# Nanobody substitutions against an Amycolatopsis minor capsid protein

The target is a minor capsid protein from Amycolatopsis, or possibly one domain of it.

Target sequence: MADDFDAALDAFDDAIRAGLVRGVQEVTEDLKRESQNLVPYDQGDLSRSAKTSMDTSGPTVQGAVSYDTAYAVRQHEETTWRHQDGRTAKYLATPLRANSGRYQEHIAQAIQTETE

Starting nanobody, numbered sequentially: QVQLVESGGGSVQAGGSLRLSCVASGDTSGFIYVGWFRQAPGKEREGVAALKIKSGSAYYADSVKGRFTVSLDNAKNTVYLQMNSLKPEDTALYYCAAIDALGAIRRGNSRANYWGQGTQVTVSA

A model of the two together, with the target as the first chain:
């Protein structure tokens, strides 16, 4: 028979993972919105192409935001354009860097909520 | 950074009592769980007692239930383990452990992401 300690810690581990998944999903959707705010107004098709995805298959949980129009691929692949307009090629990196602390705190809060 | 330091170990005869202390220093604001583990020579490390920080709920291994009490003094950042009715099979190195919500992602296979160095408890017949 599993003792109360082991059962409690197993449930706690499950709650931690649930909070991690929800927290990562929520910050990934916020990153999408923050990234879309940086897309030029005349690039509405690019902005609308932004999508979120999650990989929860392994021990780590990852969220991603991607763009899938030809314009976005060309902008990120142009080395000369990137140097002259590297800030534009960082529609994702810039808001992630700017918000990384806030995102970590949000994920920690989601974990705390789930483990209460 | 975060450090957990145990004290209060020692030698005692069967039936006696000891009180272990674990002082936490550094940024402990994110702690969600603290607890005690022990390891006897030649054995796997096993859980003894755990405490959820916010709710105060306490959990015990069957082998120590009714004899050991875990508690927290938030003002001193100190976790206690009161050990009563000690038995020779309680002889072990006792570790304080904690989970921080931010660090929980990086625990891997471990039950906690912060561990103390341990304090020896020896119970003679």
């Amino acid at each position: 028979m599993a003792d109360d300690f082991d059962a409690a810690l197993d449930a706690f581990d499950d709650a931690i993972r649930a909070g991690l998944v929800r927290g990562v999903q929520e910050v990934t959707e916020d990153l999408k919105r923050e990234s879309q705010n940086l897309v030029p107004y005349d690039q509405g098709d690019l902005s609308r192409s932004a999508k979120t995805s999650m990989d929860t298959s392994g021990p780590t949980v990852q969220g991603a935001v991607s763009y899938d129009t030809a314009y976005a691929v060309r902008q990120h692949e142009e080395t000369t354009w990137r140097h002259q307009d590297g800030r534009t090629a960082k529609y994702l990196a810039t808001p992630l860097r700017a918000n990384s602390g806030r995102y970590q705190e949000h994920i920690a809060q989601a974990i705390q909520t789930e483990t209460e | 950074q975060v450090q957990l330091v145990e004290s209060g170990g020692g030698s005692v005869q069967a039936g006696g009592s000891l009180r272990l202390s674990c002082v936490a220093s550094g940024d402990t604001s994110g702690f969600i769980y603290v607890g005690w583990f022990r390891q006897a020579p030649g054995k796997e490390r096993e859980g003894v007692a755990a405490l959820k920080i916010k709710s105060g709920s306490a959990y015990y291994a069957d082998s120590v239930k009714g004899r050991f009490t875990v508690s927290l003094d938030n003002a001193k950042n100190t976790v206690y383990l009161q050990m009563n009715s000690l038995k020779p099979e309680d002889t072990a190195l006792y570790y304080c452990a904690a989970i921080d919500a931010l660090g929980a992602i990086r625990r891997g296979n471990s039950r906690a992401n912060y561990w103390g160095q341990g304090t020896q408890v020896t119970v003679s017949a």

All structures and binding effects are computed, not measured, and may be mistaken.

## 1. Ile32Trp and Arg107Ala

Modeling suggests that, with Ile32Trp in CDR1 and Arg107Ala in CDR3, the binder loses much of its affinity. Originally, Ile32 packs against target Phe12, Ile16 and Gln112, and Arg107 forms a salt bridge with target Asp13. The mutant cannot be placed reliably, so crowding by tryptophan and loss of charge are both only possible causes. The starting design remains the current lead.

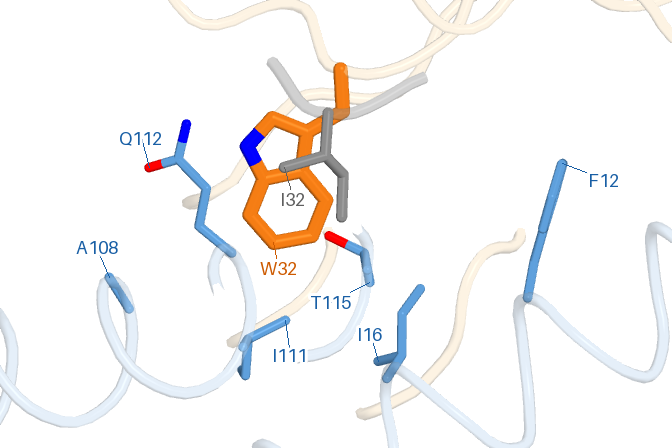
Ile32Trp near target Phe12, Ile16 and Gln112, with the old side chain gray, the new one orange and target residues blue. Dashes in these pictures mark polar contacts in a single prediction; the text follows the consensus of the predictions, so the two can differ.

## 2. Leu102Arg

For Leu102Arg in CDR3, the prediction is tighter binding. Leucine lies against target Gln104 and Ala108, whereas arginine forms a salt bridge with Glu105 on the same helix. A long, positive side chain probably suits this polar, acidic patch better. The mutant becomes the current lead.

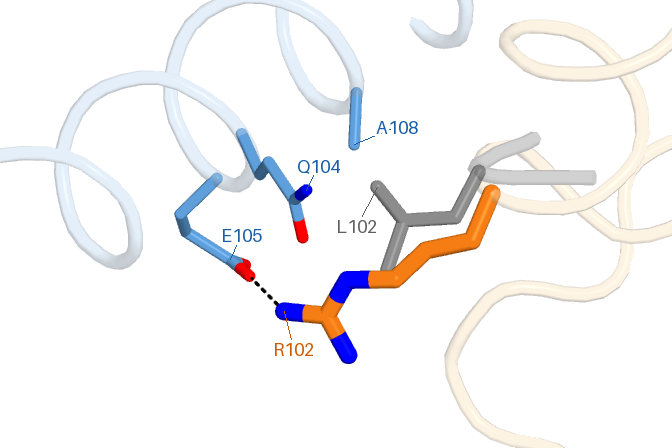
Leu102Arg with target Gln104, Glu105 and Ala108.

## 3. Tyr33Phe

The modeled interaction is essentially unaffected by Tyr33Phe in CDR1. Tyrosine touches target Phe12, Ile16 and Thr115, while phenylalanine touches Leu9 and Phe12. The hydroxyl appears dispensable on this largely hydrophobic surface. The substitution is not kept.

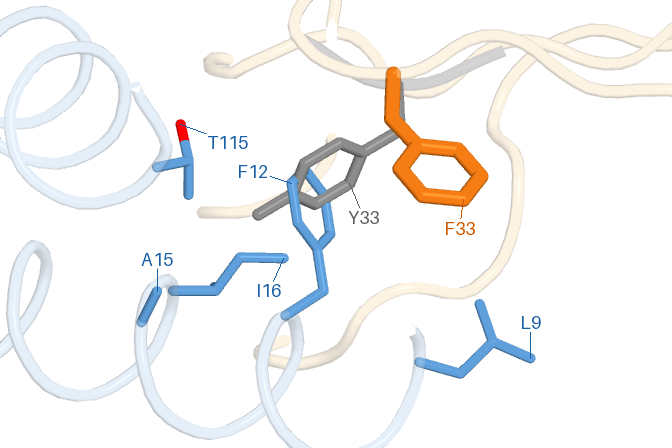
Tyr33Phe with target Leu9, Phe12, Ile16 and Thr115.

## 4. Tyr59Asn

According to the prediction, Tyr59Asn in CDR2 binds about as well as the current lead. The smaller asparagine keeps target Ala8 but loses Phe12, which binder Ile32 and Ile99 now contact. This redistribution may offset the missing ring. Tyr59 stays.

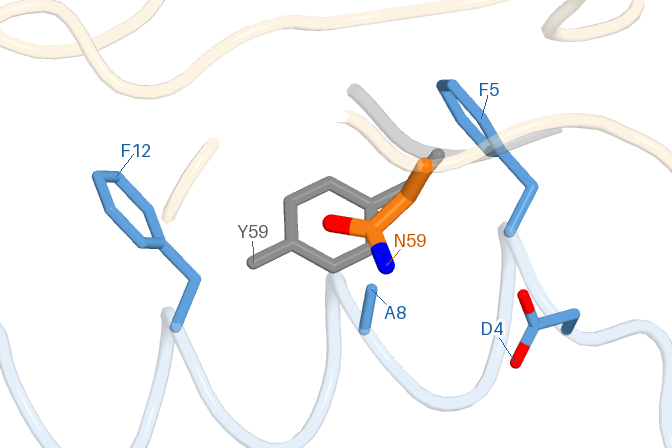
Tyr59Asn with target Phe5, Ala8 and Phe12.

## 5. Tyr33Arg

Modeling suggests that the binder retains its affinity with Tyr33Arg. Arginine gives up target Ile16 and Thr115 but still rests on Phe12, perhaps through its aliphatic stem. An aromatic ring seems unnecessary here. The current lead is unchanged.

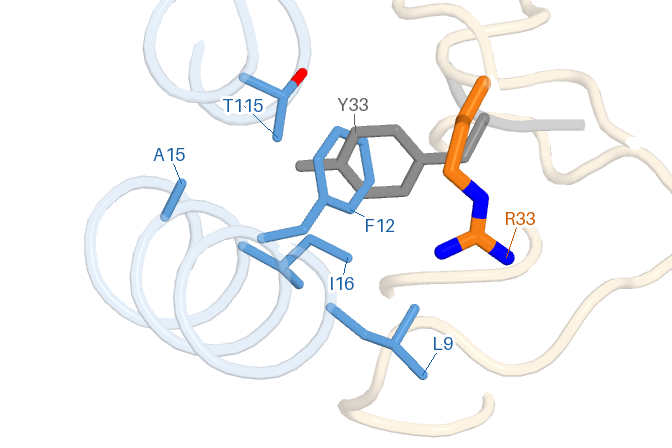
Tyr33Arg with target Phe12, Ile16 and Thr115.

## 6. Ser29Tyr

For Ser29Tyr in CDR1, looser binding is expected. Serine grazes target Gln112, and tyrosine finds no stable partner. Nearby, binder Ile32 loses target Ile16 and binder Tyr33 loses target Thr115, suggesting that the bulky ring disturbs the loop. The substitution is dropped.

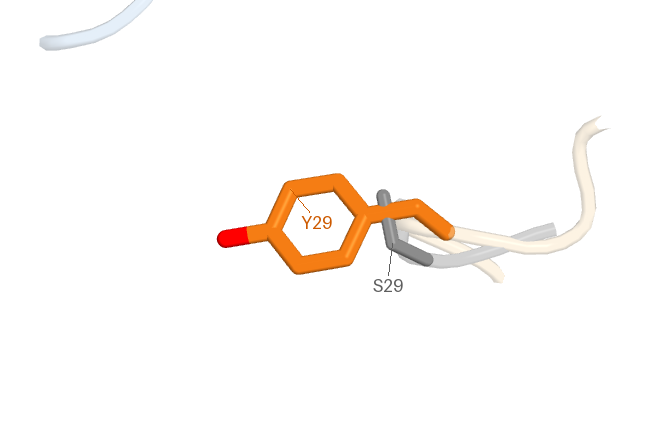
Ser29Tyr, with no target residue close enough to be drawn.

## 7. Tyr33Leu and Ile105Val

The predicted interaction benefits from Tyr33Leu combined with Ile105Val in CDR3. Leu33 retains only target Phe12. Val105 keeps target Ile107 and Ala108 and exchanges Leu20 for Ile111. The backbone of binder Ser29 also gains a hydrogen bond to target Gln112. Smaller hydrophobic side chains may let the loops settle more closely, although neither substitution is tested alone. Both enter the current lead.

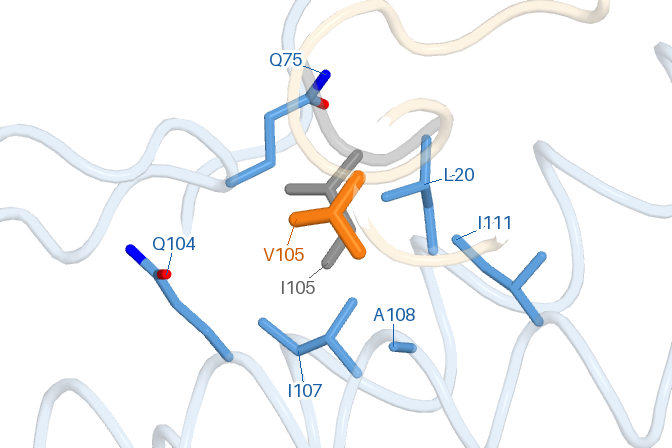
Ile105Val with target Leu20, Ile107, Ala108 and Ile111.

## 8. Gly108Asn

According to the prediction, Gly108Asn in CDR3 binds better than the current lead. Glycine brushes target Ile16 and Leu20, yet asparagine makes no lasting contact. Binder Val105 shifts onto target Leu20, binder Ala101 contacts target Ile111, and binder Arg107 regains its salt bridge with target Asp13. The gain may be indirect, arising from the loop's shape once flexible glycine is replaced. The substitution is carried forward.

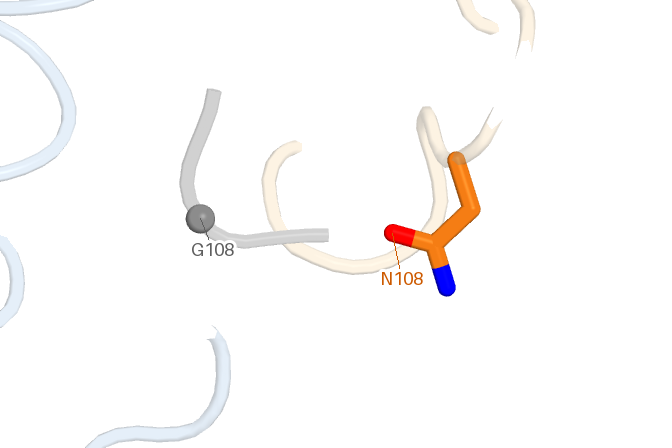
Gly108Asn, with the old binder laid onto the new pose and no target residue near enough to be drawn.

## 9. Tyr59Trp and Ala101Ser

Modeling suggests a large loss of affinity with Tyr59Trp and the CDR3 substitution Ala101Ser. Trp59 moves from target Ala8 to Asp4 and Phe5, while Ser101 keeps alanine's contacts with target Ala108, Ile111 and Gln112. Binder Lys65 loses packing on target Asp4, and binder Arg111 loses target Leu9 and its salt bridge to Asp10. The large indole may displace the binder along this helix, but serine's role cannot be excluded. Neither is kept.

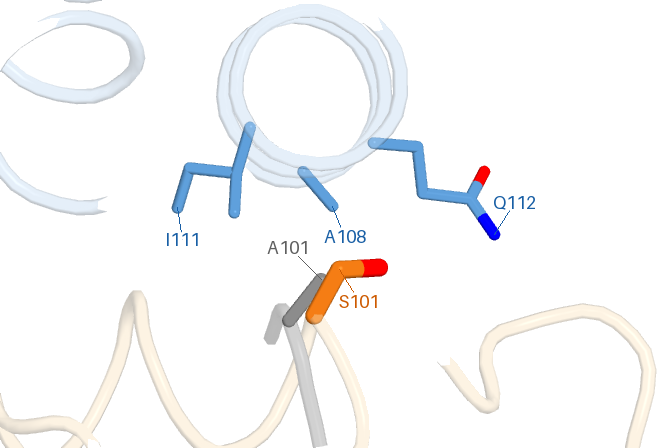
Ala101Ser with target Ala108, Ile111 and Gln112.

## 10. Ser110Ile

For Ser110Ile in CDR3, the model gives weaker binding. Serine has no steady partner, while isoleucine packs against target Ile16. However, binder Ala104 loses that same residue, and binder Lys54 loses its salt bridge with target Glu116. The new hydrophobic contact appears to come at the expense of existing ones. Ser110 stays.

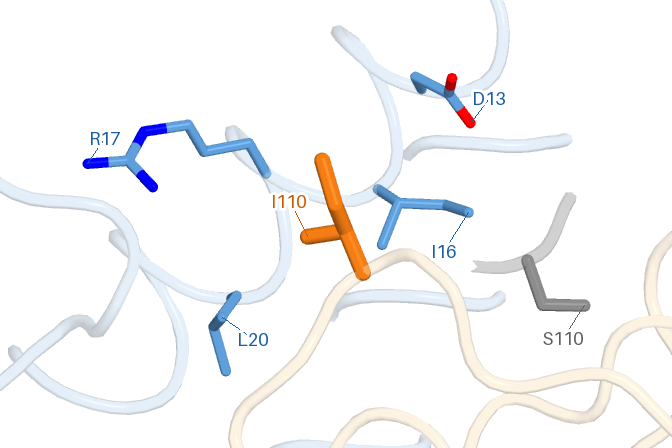
Ser110Ile with target Asp13, Ile16 and Leu20, the old binder laid onto the new pose.

## 11. Lys54Arg

The computed interaction is little changed by Lys54Arg in CDR2. Both side chains form a salt bridge with target Glu116, and arginine adds packing and a hydrogen bond with Gln112. The shared positive charge may matter more than these additions. The current lead retains lysine.

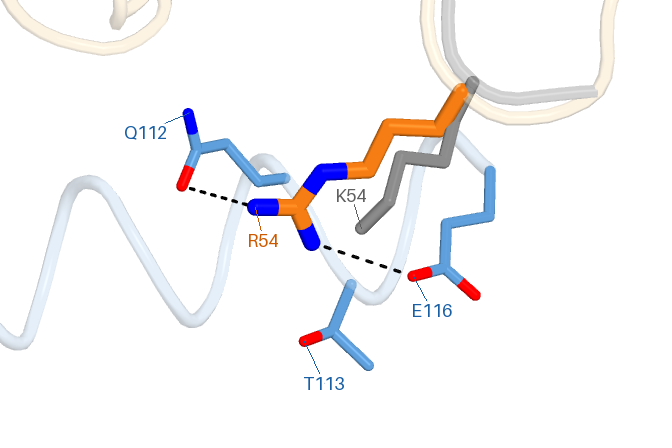
Lys54Arg with target Gln112 and Glu116.

## 12. Tyr59Leu and Ala101Asp

According to the prediction, the mutant with Tyr59Leu and Ala101Asp binds much like the current lead. Leu59 extends from target Ala8 to Phe5 and Leu9. Asp101 preserves alanine's contacts and adds a hydrogen bond to target Gln112. The cost of placing a charge beside target Ile111 could cancel these gains, but the effects are not separated. Neither is adopted.

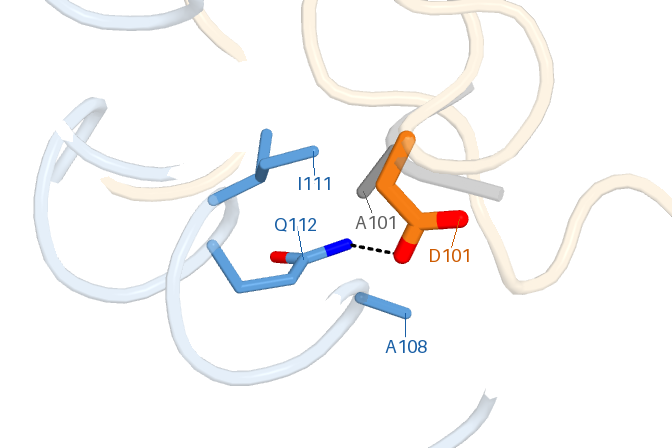
Ala101Asp with target Ala108, Ile111 and Gln112.

## 13. Ile32Ala and Arg111Thr

Modeling suggests that affinity falls sharply with Ile32Ala and the CDR3 substitution Arg111Thr. Ala32 keeps target Phe12 but no longer reaches Ile16, Gln112 or Thr115. Arg111 packs against target Leu9 and pairs with Asp10 and Asp13, whereas threonine only skims Asp13. Lost packing and lost charge plausibly both contribute. The mutant is discarded.

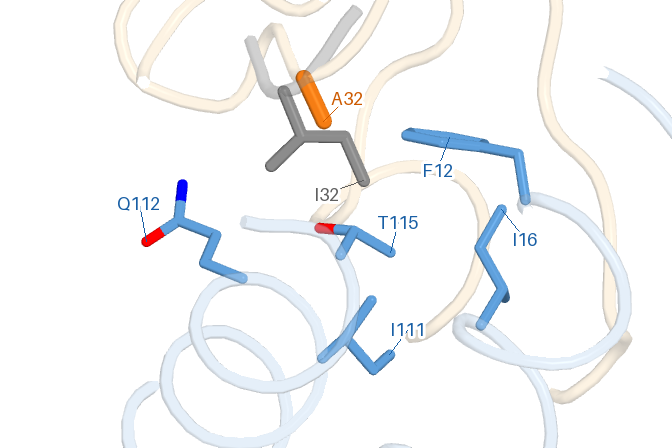
Ile32Ala with target Phe12, Ile16, Gln112 and Thr115.

## 14. Asn113His

For Asn113His in CDR3, binding is predicted to loosen. Neither side chain holds a contact with the target. Binder Ala104 and Val105 lose target Ile16 and Leu20, respectively, hinting at a loop shift, but direct contacts do not explain the result. Asn113 stays.

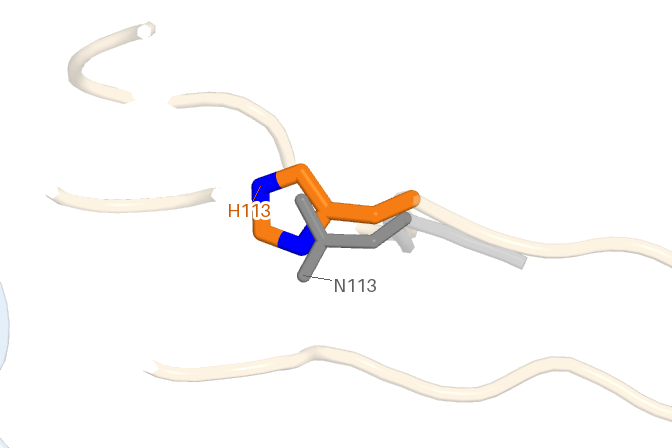
Asn113His, with no target residue within drawing range.

## 15. Gly30Ser

The modeled interaction is about the same with Gly30Ser in CDR1. Both residues lie only lightly against target Gln112, so this peripheral position seems to accept a small side chain without benefit. The current lead keeps glycine.

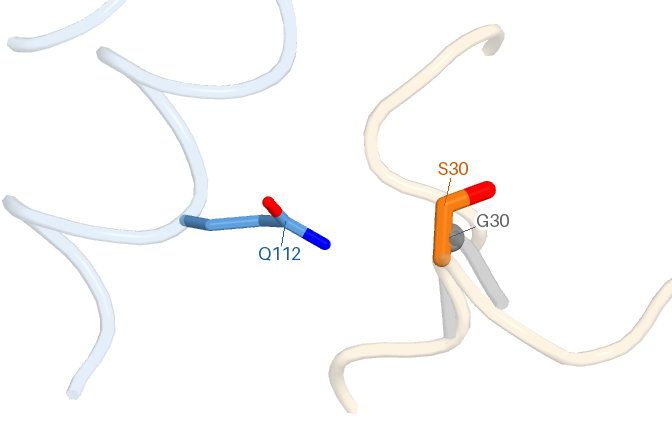
Gly30Ser with target Gln112.

## 16. Ala58Thr and Arg111Gly

According to the prediction, the mutant with Ala58Thr in CDR2 and Arg111Gly binds worse than the current lead. Position 58 has no steady target contact before or after. Gly111 forfeits arginine's packing on target Leu9 and its salt bridges with Asp10 and Asp13. This is the likelier cause, consistent with mutant 13, although neither mutant isolates it. Both substitutions are dropped.

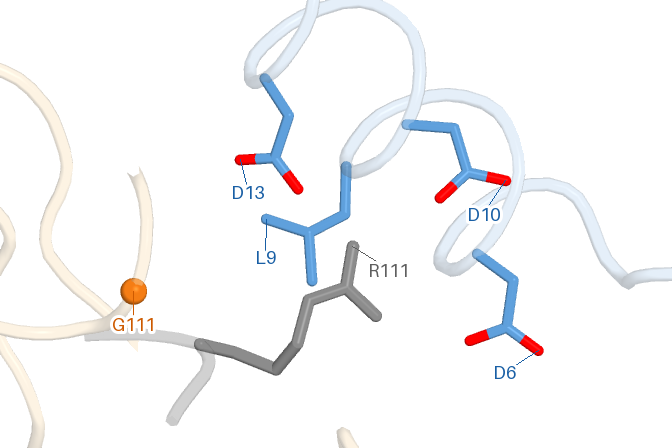
Arg111Gly with target Leu9, Asp10 and Asp13.

## 17. Leu33Ile and Tyr59Ser

Modeling suggests that Leu33Ile with Tyr59Ser greatly reduces affinity. Ile33 still contacts target Phe12, while Ser59 trades packing on target Ala8 for glancing contact with Phe5 and Ala8. Binder Ala104 also loses target Ile16. Serine may be too short, or isoleucine's branching awkward, but these modest changes do not account for the size of the drop. The current lead stands.

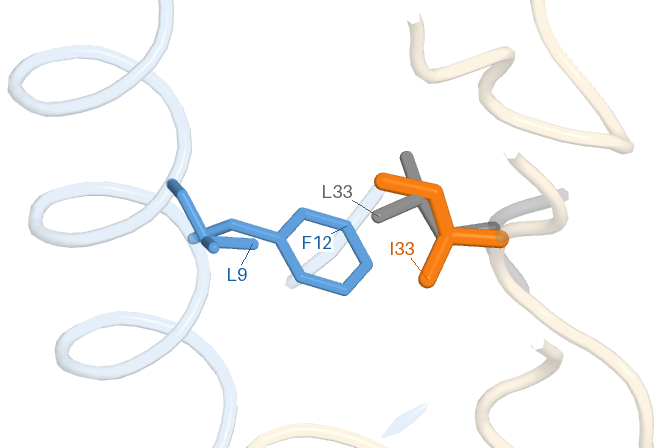
Leu33Ile with target Leu9 and Phe12.

## 18. Ala50Ser and Lys52Arg

For Ala50Ser with Lys52Arg, both in CDR2, predicted binding is similar to that of the current lead. Ser50 remains against target Phe5. Arg52 keeps target Phe12 and adds a hydrogen bond to the backbone of target Ala8. These conservative substitutions appear to preserve the packing, and neither is kept.

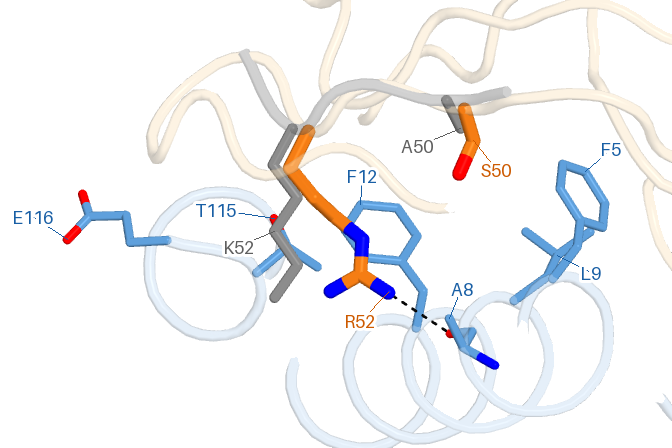
Ala50Ser and Lys52Arg with target Phe5, Ala8 and Phe12.

## The resulting design

The best design overall is mutant 8, which carries Tyr33Leu, Leu102Arg, Ile105Val and Gly108Asn. It is predicted to bind far better than the starting nanobody, with moderate confidence in the modeled interface.

Final sequence: QVQLVESGGGSVQAGGSLRLSCVASGDTSGFILVGWFRQAPGKEREGVAALKIKSGSAYYADSVKGRFTVSLDNAKNTVYLQMNSLKPEDTALYYCAAIDARGAVRRNNSRANYWGQGTQVTVSA

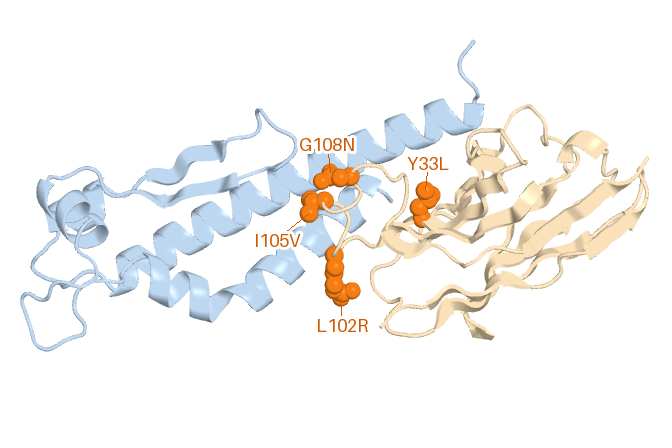
The final complex, with the target pale blue, the binder pale orange and side chains that differ from the start as orange spheres.

## What the predictions favor

The predictions favor compact hydrophobic side chains against the target's helices. Binder Ile32, Leu33, Ile99 and the stem of Lys52 gather around target Phe12. Binder Phe37 and Ala50 cover target Phe5, while binder Ala101, Ala104 and Val105 meet target Ile111, Ile16 and Leu20, respectively. A mid-sized hydrophobic residue looks safest at binder position 32, although its replacements are tested only in pairs.

Positive charges suit the surrounding acidic residues. Binder Arg102 pairs with target Glu105 and has the most direct support. Binder Arg111 pairs with target Asp10 and Asp13, Arg107 with Asp13, Lys54 with Glu116, and framework Lys65 with Asp4. Asparagine is preferred to glycine at binder position 108, apparently for indirect reasons.

Binder positions 33 and 59 accept several chemistries, but isoleucine at 33 and tryptophan or serine at 59 occur in pairs that fare very poorly. The predictions also argue against removing binder Arg107 or Arg111, and against added bulk at binder positions 29, 110 and 113. Extra hydrogen bonds at the rim do not by themselves improve predicted binding.